Side-chain swaps in a nanobody against a GntR-type HTH protein

The starting design is a 116-residue nanobody (VHH) modelled with its CDR2 and CDR3 loops against an HTH gntR-type domain-containing protein from Bacillota. All structures and binding effects here are computed, and none has been measured.

Target sequence: MILIDYRDTRPIYEQVVEKFKMLILRGVLKSDDKMPSVRNLAVDLSINPNTIQRVYAELERQGYVYTVKGKGNFVSDSTLLLKQYREEITERFREICREAAAAGIPKAELSEIVEQTKG

Starting nanobody: QLQLVESGGGLVQAGGSMRLSCAASGTSTLAYMGWHRQAPGKQRELVAKIIDDTPRYDDSVKGRFTISRDNTKNTVYLQMNSLKVEDTAVYYCAARASFLEEEDYWGQGTQVTVSS

This is the structural model for those sequences.
């Protein structure tokens, strides 16, 4: 039900990882919040617990969560991650703008798209 | 469709206690529930939330407020002790049916007024 897009061709675990990253970066999940247990999250999402373990391992590898033995997984401090994410998205946007210019799309059209994008 | 109904607010003297309740309907279980508050002229801020029976509190209320949950009734409670004038605010219940949902569901709010 939740947030898995059936039109998205990415593996389900990648989709879940990206959704958690966005929740953390947007501050919906705050630093040091405890993540749900693997079992409870697997039930909530109707996903195999082994897939949830992969999600948490990947989030930890990327620095979005940390593990405390015997206590579970917790949200990392997002200050540095947010800065890094902003830099990454800005650079990708610059590349898209260069590609658009090569395709002959006028700068005014790109500016209008930015102005009309809700965020 | 998830609906949240708060109750228990009102007027209380500083140093007193009050208990808020929030009942959820429209779904069988909730991934999390919590309480936020908005004082006059300020932004809405987190007071407490509970995930997997693990509570989290804003520093301003630690030791004074206790969040608890009755999973059989989809109800969350906020026990507020040692109330201060600074705790005066509209208190809102918030919840999500699934942990990955981006938007919280909100109640209408209940006024808590702490007089000196």
């Amino acid at each position: 039900m939740i947030l898995i897009d059936y039109r998205d061709t990415r593996p389900i675990y990648e989709q879940v990882v990206e959704k958690f990253k966005m929740l953390i970066l947007r501050g919906v999940l705050k630093s040091d919040d405890k993540m749900p247990s693997v079992r409870n999250l697997a039930v909530d999402l109707s996903i195999n617990p082994n897939t949830i373990q992969r999600v948490y391992a990947e989030l930890e590898r990327q620095g979005y969560v940390y593990t405390v033995k015997g206590k579970g997984n917790f949200v990392s401090d997002s200050t540095l991650l947010l800065k890094q994410y902003r830099e990454e998205i800005t650079e990708r946007f610059r590349e898209i703008c260069r590609e658009a210019a090569a395709a002959g799309i006028p700068k005014a059209e790109l500016s209008e798209i930015v102005e009309q994008t809700k965020g | 469709q998830l609906q949240l109904v708060e109750s228990g607010g009102g007027l209380v003297q500083a140093g007193g206690s009050m208990r808020l309740s929030c009942a959820a309907s429209g779904t069988s279980t909730l991934a999390y529930m919590g309480w936020h508050r908005q004082a006059p002229g300020k932004q809405r801020e987190l007071v407490a939330k509970i995930i997997d029976d693990t509570p989290r509190y804003d520093d301003s209320v630690k030791g004074r407020f206790t969040i608890s949950r009755d999973n059989t009734k989809n109800t969350v409670y906020l026990q507020m002790n040692s109330l201060k004038v600074e705790d005066t605010a509209v208190y809102y219940c918030a919840a999500r049916a699934s942990f990955l949902e981006e938007e919280d569901y909100w109640g209408q709010g209940t006024q808590v007024t702490v007089s000196s």

Numbering runs sequentially along each chain, without an antibody scheme. In CDR2, K49 and R56 form salt bridges with target D33, I51 rests on target P36, and D52 hydrogen-bonds to target S37 and N40. In CDR3, S98 and F99 meet target D44, L100 lies in a largely nonpolar patch, and E102 pairs with target R26. Each variant is made from, and compared with, the best design so far, called the parent.

1. Binder R96, in CDR3, only grazes target V28 and L29. Tighter or looser binding after R96N? Much looser, by prediction. The variant has no reliable modelled placement, so its new contacts are unknown. Such light contact does not explain so large a loss; perhaps asparagine supports the shape of CDR3 poorly.

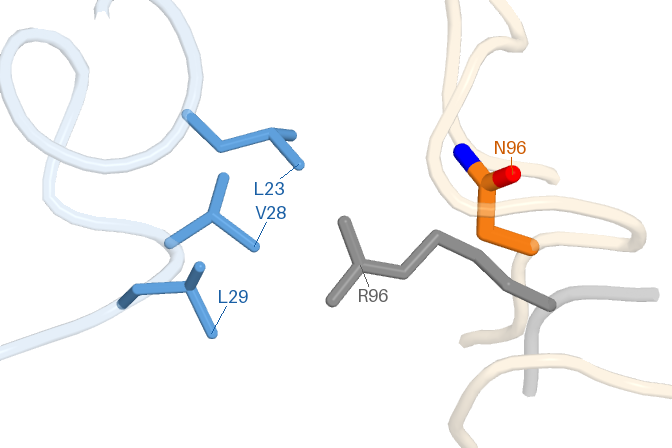
R96N beside target L23, V28 and L29, with the old side chain gray, the new one orange and target residues blue. Only one of the repeated predictions is pictured each time, with dashes for its possible hydrogen bonds; the discussion ignores those that don't recur across predictions.

2. Binder A31, in CDR1, has no consistent target contact, while D52 hydrogen-bonds to target N40 and the backbone of S37. Does A31R with D52I weaken or strengthen binding? It weakens predicted binding, and no dependable arrangement emerges. An isoleucine side chain cannot make those hydrogen bonds, a plausible cause, though the new arginine may also contribute.

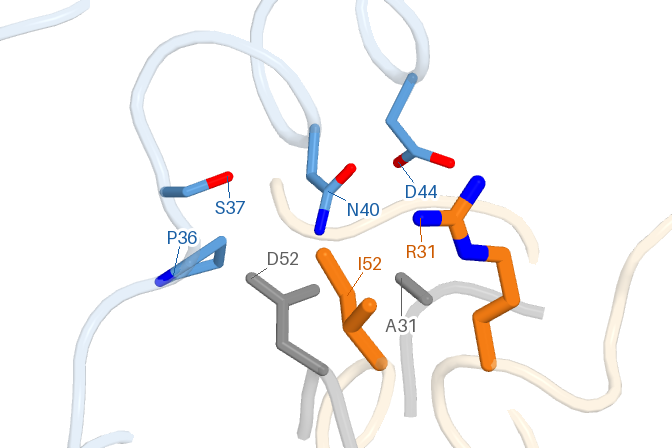
D52I and A31R with target P36, S37, N40 and D44.

3. Binder T54 lies against target K34, and binder S98 hydrogen-bonds to target D44. Would T54E with S98Y tighten or loosen the grip? Loosen it, the prediction says, leaving the nanobody's position uncertain. Glutamate near a lysine offers an attractive charge pair, but target D33 is next door, and tyrosine may be awkward in the serine's place. Either swap could be responsible.

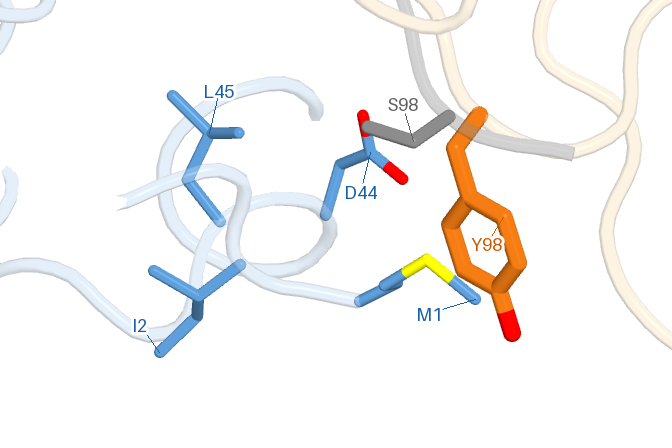
S98Y with target M1, I2, D44 and L45.

4. Binder I51, in CDR2, rests on target P36. Say whether I51V raises binding. It doesn't; predicted binding is flat, and the parent stays. Valine touches both K34 and P36 of the target, and binder D52 gains a salt bridge with K34. A branched side chain one carbon smaller seems enough to cover the proline.

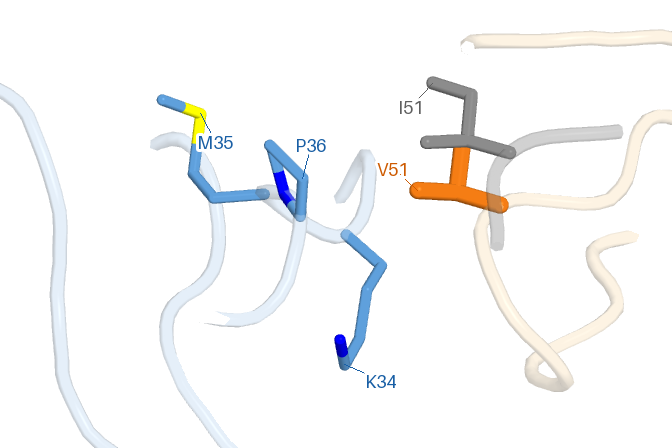
I51V beside target K34, M35 and P36.

5. Binder S98 hydrogen-bonds to target D44, and binder L100 nestles among target L3, K19, F20 and L45. Tighter or looser binding after S98H with L100W? Neither, really, in the prediction, so the pair is not kept. H98 lies against D44 and retains the bond, while W100 touches L3, D44 and L45. Binder D52 gains a salt bridge to target K34 and binder R96 a hydrogen bond to the backbone of target V28, but binder F99 loses its backbone bond to D44. Gains and losses may cancel.

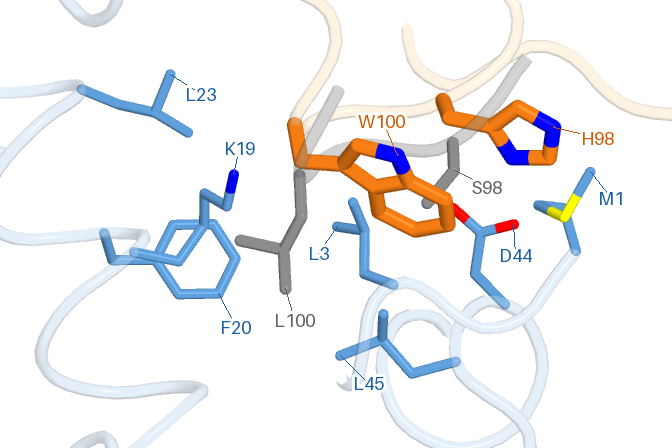
L100W and S98H with target M1, L3, K19, F20, L23, D44 and L45.

6. Binder D52 holds target N40 and the S37 backbone through hydrogen bonds. Does D52G weaken or strengthen binding? It greatly weakens computed binding, with no trustworthy placement. This single swap shows that position 52 matters in its own right. Glycine removes the bonding side chain and may also make CDR2 too flexible.

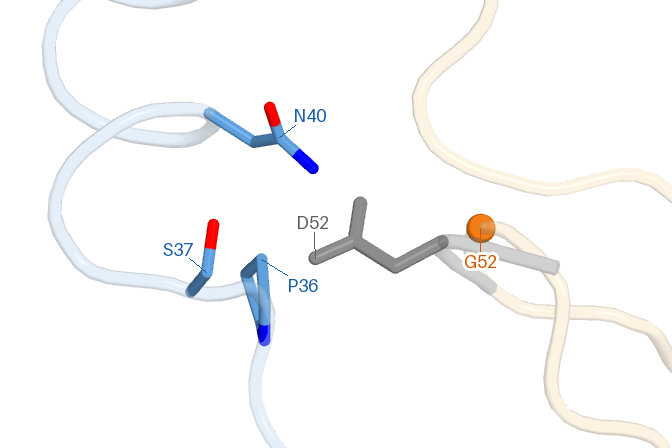
D52G beside target P36, S37 and N40.

7. Binder I51 sits against the ring of target P36. Would I51F tighten or loosen the grip? It is predicted to loosen it, and the new contacts cannot be assigned. Aromatic rings often stack well on proline, but given that valine is tolerated, this spot probably suits a more compact side chain.

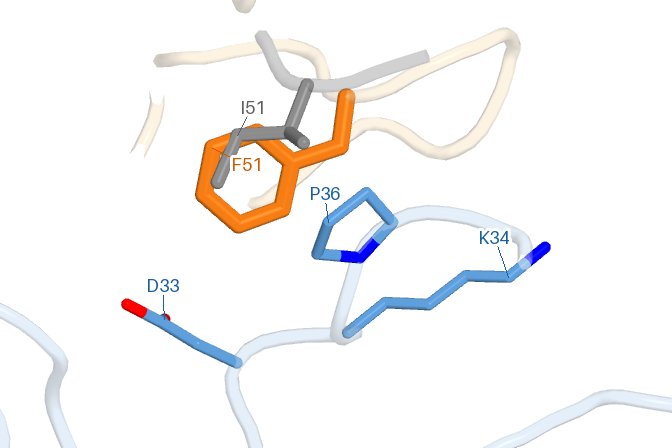
I51F beside target D33, K34 and P36.

8. Binder L100 contacts target L3, K19, F20 and L45, while binder E101 just brushes target M1, L3 and L23. Say whether L100Y with E101M raises binding. It doesn't; it lowers predicted binding and leaves the complex ill defined. Tyrosine's hydroxyl may be poorly accommodated in the nonpolar patch, although this pair cannot separate its effect from methionine's.

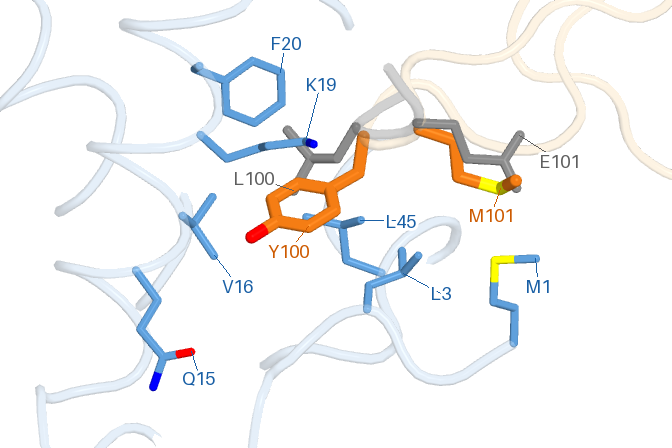
L100Y and E101M with target M1, L3, Q15, V16, K19, F20 and L45.

9. Binder D52 bonds to target S37 and N40, and binder L100 occupies the patch around target F20 and L45. Tighter or looser binding after D52G with L100W? Far looser, as computed, with no settled orientation. D52G alone brings a large loss, whereas L100W is tolerated alongside S98H, so glycine is the likelier cause.

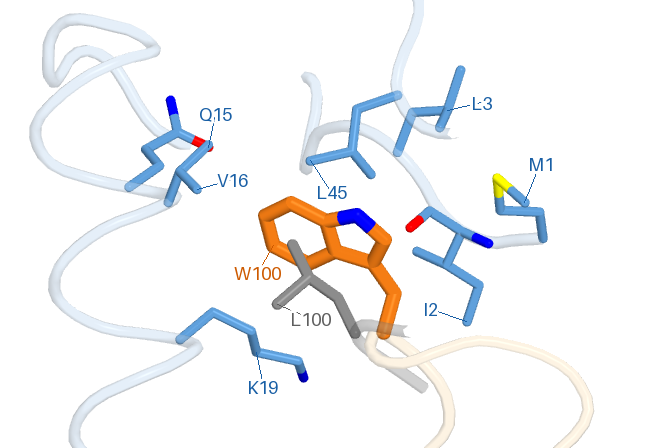
L100W with target M1, I2, L3, Q15, V16, K19 and L45.

10. Binder L100 touches target L3, K19, F20 and L45, and binder E102 forms a salt bridge with target R26. Does L100I with E102L weaken or strengthen binding? It strengthens predicted binding, and this variant becomes the parent. I100 keeps K19, F20 and L45, while L102 lies against target M22 and L23. Binder K49 adds a hydrogen bond to the backbone of target V28, and binder R56 presses against target D33. Covering nonpolar helix surface may be worth more than the salt bridge, though neither swap can be credited alone.

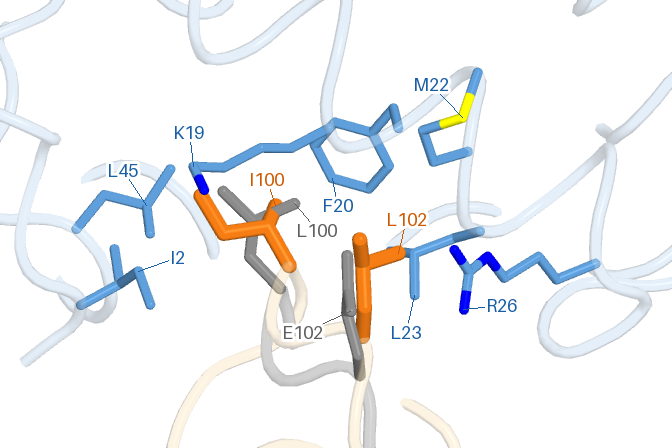
L100I and E102L with target I2, K19, F20, M22, L23, R26 and L45.

11. Binder F99 lies across target P36, L41 and D44, and its backbone hydrogen-bonds to D44. Would F99H tighten or loosen the grip? Neither, likely: the prediction is about level, and F99 stays. Histidine makes the same contacts. Another flat ring can apparently cover this surface, and the backbone bond needs no particular side-chain chemistry.

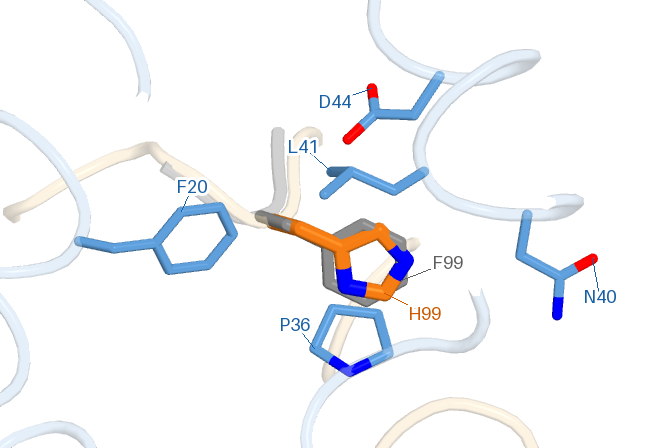
F99H with target F20, P36, N40, L41 and D44.

12. Binder I100 fits against target K19, F20 and L45. Say whether I100Y raises binding. It doesn't; it sharply lowers predicted binding, and no convincing bound arrangement is found. Here tyrosine is the only change. Size alone is a poor explanation, since tryptophan is tolerated in variant 5, so the ring's geometry or an unpartnered hydroxyl may be the trouble.

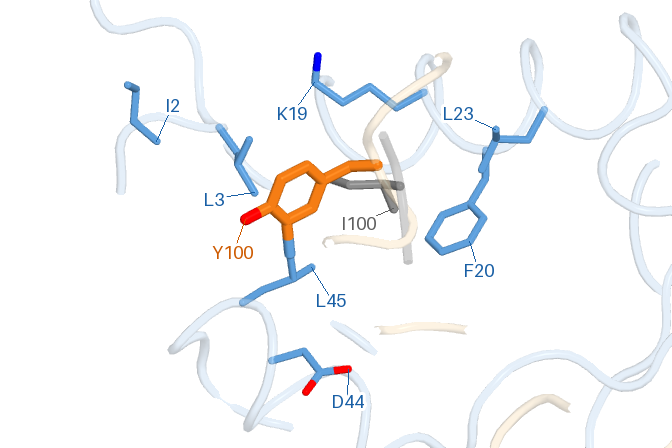
I100Y with target I2, L3, K19, F20, L23, D44 and L45.

13. Binder A31 now skims target D44, while binder D52 touches target P36 and hydrogen-bonds to N40 and the S37 backbone. Tighter or looser binding after A31Y with D52H? Much looser is the prediction, with contacts too uncertain to describe. Histidine can form hydrogen bonds, but its ring may not reproduce aspartate's geometry. The added bulk at position 31 could also hurt.

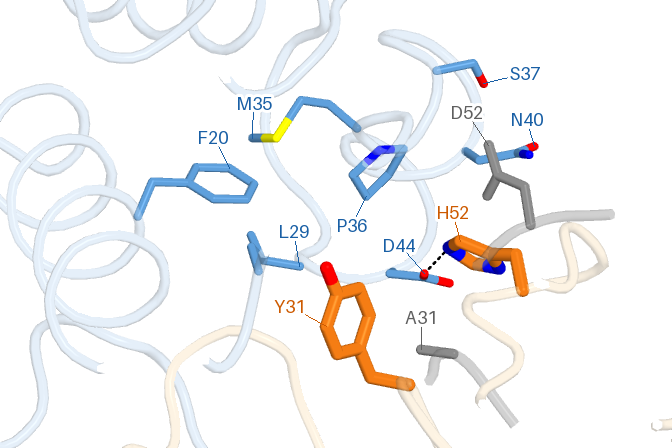
D52H and A31Y with target F20, L29, M35, P36, S37, N40 and D44.

14. Binder K49 forms a salt bridge with target D33 and a hydrogen bond to the backbone of target V28. Does K49H weaken or strengthen binding? It strengthens modelled binding, and the swap is carried forward. H49 hydrogen-bonds to D33, while binder I51 gains contact with D33 and binder R56 with target K30. The shorter side chain may let its neighbors settle against this target loop while still giving D33 a polar partner.

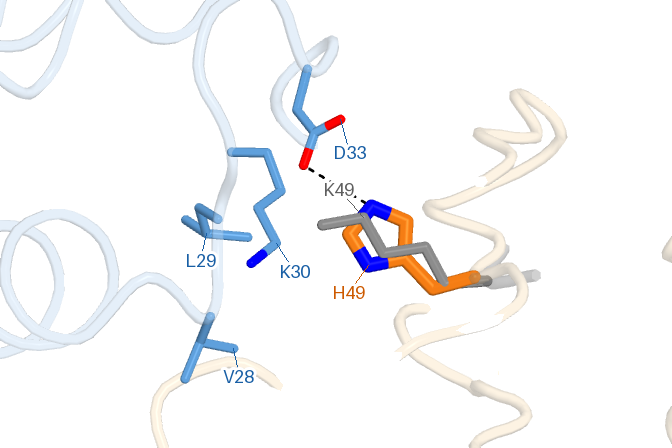
K49H beside target V28, L29, K30 and D33.

15. Binder R96 makes only glancing contact with target L23 and V28, and binder D104, also in CDR3, has no lasting target contact. Would R96H with D104P tighten or loosen the grip? Tighten it, by prediction, and both swaps join the parent. H96 rests on V28, while P104 still has no steady partner. Binder Y32 gains target L29, and binder F99 shifts from target F20 and L29 toward N40 and D44. The histidine may fit better, or proline may restrain the loop; their shares are unknown.

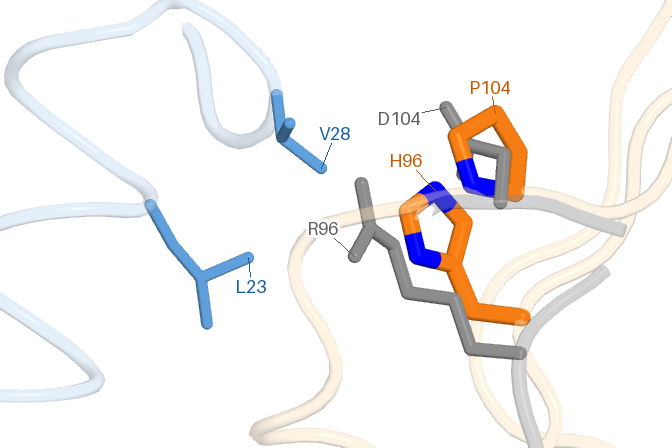
R96H and D104P with target L23 and V28.

16. Binder D52 bonds to target S37 and N40, and binder I100 contacts target L3, K19, F20 and L45. Say whether D52L with I100F raises binding. It doesn't; predicted binding falls steeply. L52 touches target P36, N40, L41 and D44 without hydrogen bonds, and F100 trades target L3 for L23. Binder S98 loses its bond to D44, binder R56 leaves target K30, and binder F99 exchanges N40 for F20. Nonpolar contact seems a poor substitute for the lost bonds, though either swap may contribute.

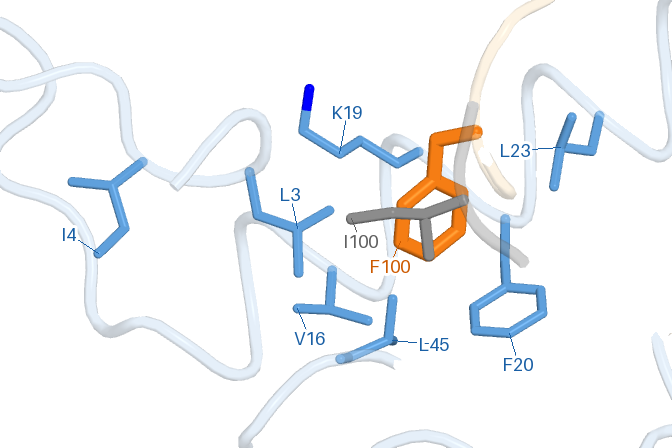
I100F with target L3, I4, V16, K19, F20, L23 and L45.

17. Binder D52 hydrogen-bonds to target N40 and the S37 backbone, while binder F99 covers target P36, N40, L41 and D44. Tighter or looser binding after D52Q with F99Y? Neither, really, as computed, so the parent stands. Q52 bonds to both the backbone and side chain of S37 and touches N40, and Y99 retains P36, L41 and D44. Binder I51 gains target L29, while binder S98 loses its D44 bond and binder L102 its contact with target R26. Glutamine probably serves because it preserves hydrogen bonding to S37, even without a charge.

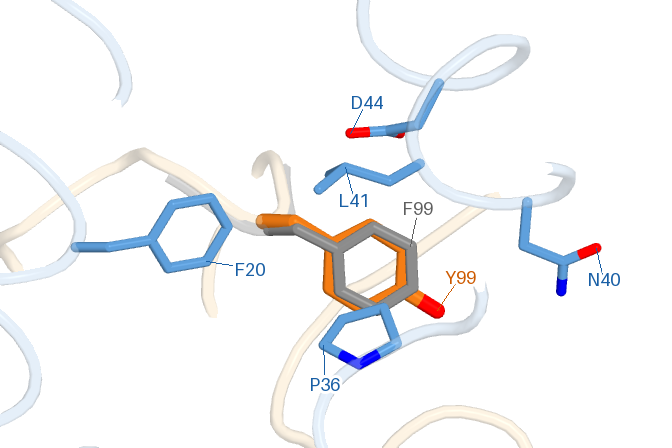
F99Y with target F20, P36, N40, L41 and D44.

18. Binder I51 touches target D33 and P36, while binder R56 leans on target K30, bonds to the S31 backbone and forms a salt bridge with D33. Does I51T with R56A weaken or strengthen binding? Neither; predicted binding is steady, and the pair is not adopted. T51 contacts target L29 and D33 and hydrogen-bonds to the K34 backbone, A56 hardly reaches D33, and binder Y32 gains target P36. Either these gains compensate, or the arginine matters less than its contacts suggest.

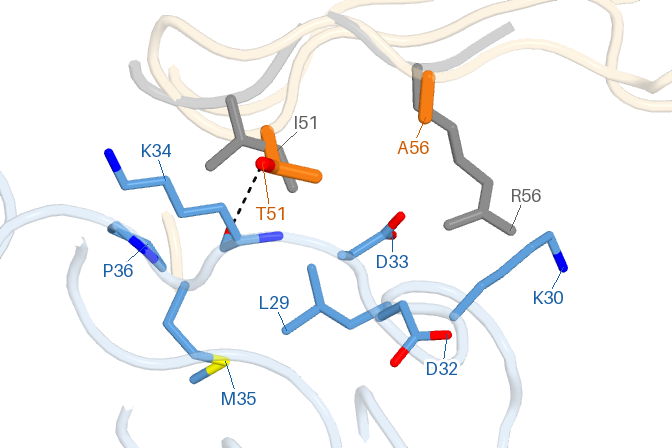
I51T and R56A with target L29, K30, D32, D33, K34, M35 and P36.

The best design overall is variant 15, which carries K49H, R96H, L100I, E102L and D104P. It is predicted to bind far better than the start, with moderate confidence in the modelled interface.

Its sequence: QLQLVESGGGLVQAGGSMRLSCAASGTSTLAYMGWHRQAPGKQRELVAHIIDDTPRYDDSVKGRFTISRDNTKNTVYLQMNSLKVEDTAVYYCAAHASFIELEPYWGQGTQVTVSS

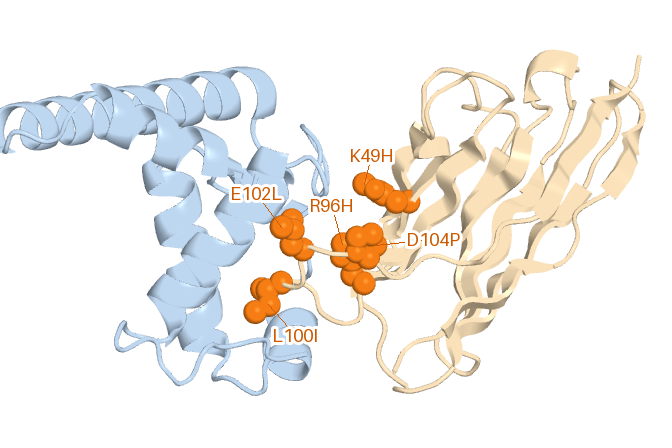
The whole final complex, target pale blue and binder pale orange, with side chains that differ from the start as orange spheres.

Against this target, the predictions favor a CDR3 that covers nonpolar surface. Aliphatic side chains do best as a pair at binder positions 100 and 102, with isoleucine against target L3, K19, F20 and L45 and leucine against target L23 and R26. Binder position 99 carries a ring over target P36, L41 and D44, where phenylalanine, histidine and, in a paired swap, tyrosine all serve. Binder H96 on target V28 is favored together with P104.

In CDR2, the predictions favor well-placed hydrogen bonds. Binder position 52 wants a partner for the backbone of target S37, such as aspartate or possibly glutamine, and position 49 prefers histidine to lysine opposite target D33. Position 51 suits a compact, branched side chain. Salt bridges appear less essential, since those of binder K49, R56 and E102 each disappear in a variant with no predicted cost.

The clearest things to avoid, each predicted to weaken binding as a single swap, are glycine at binder position 52, phenylalanine at 51, asparagine at 96 and tyrosine at 100. Isoleucine, leucine and histidine at 52 also look unfavorable, though they appear only in paired swaps.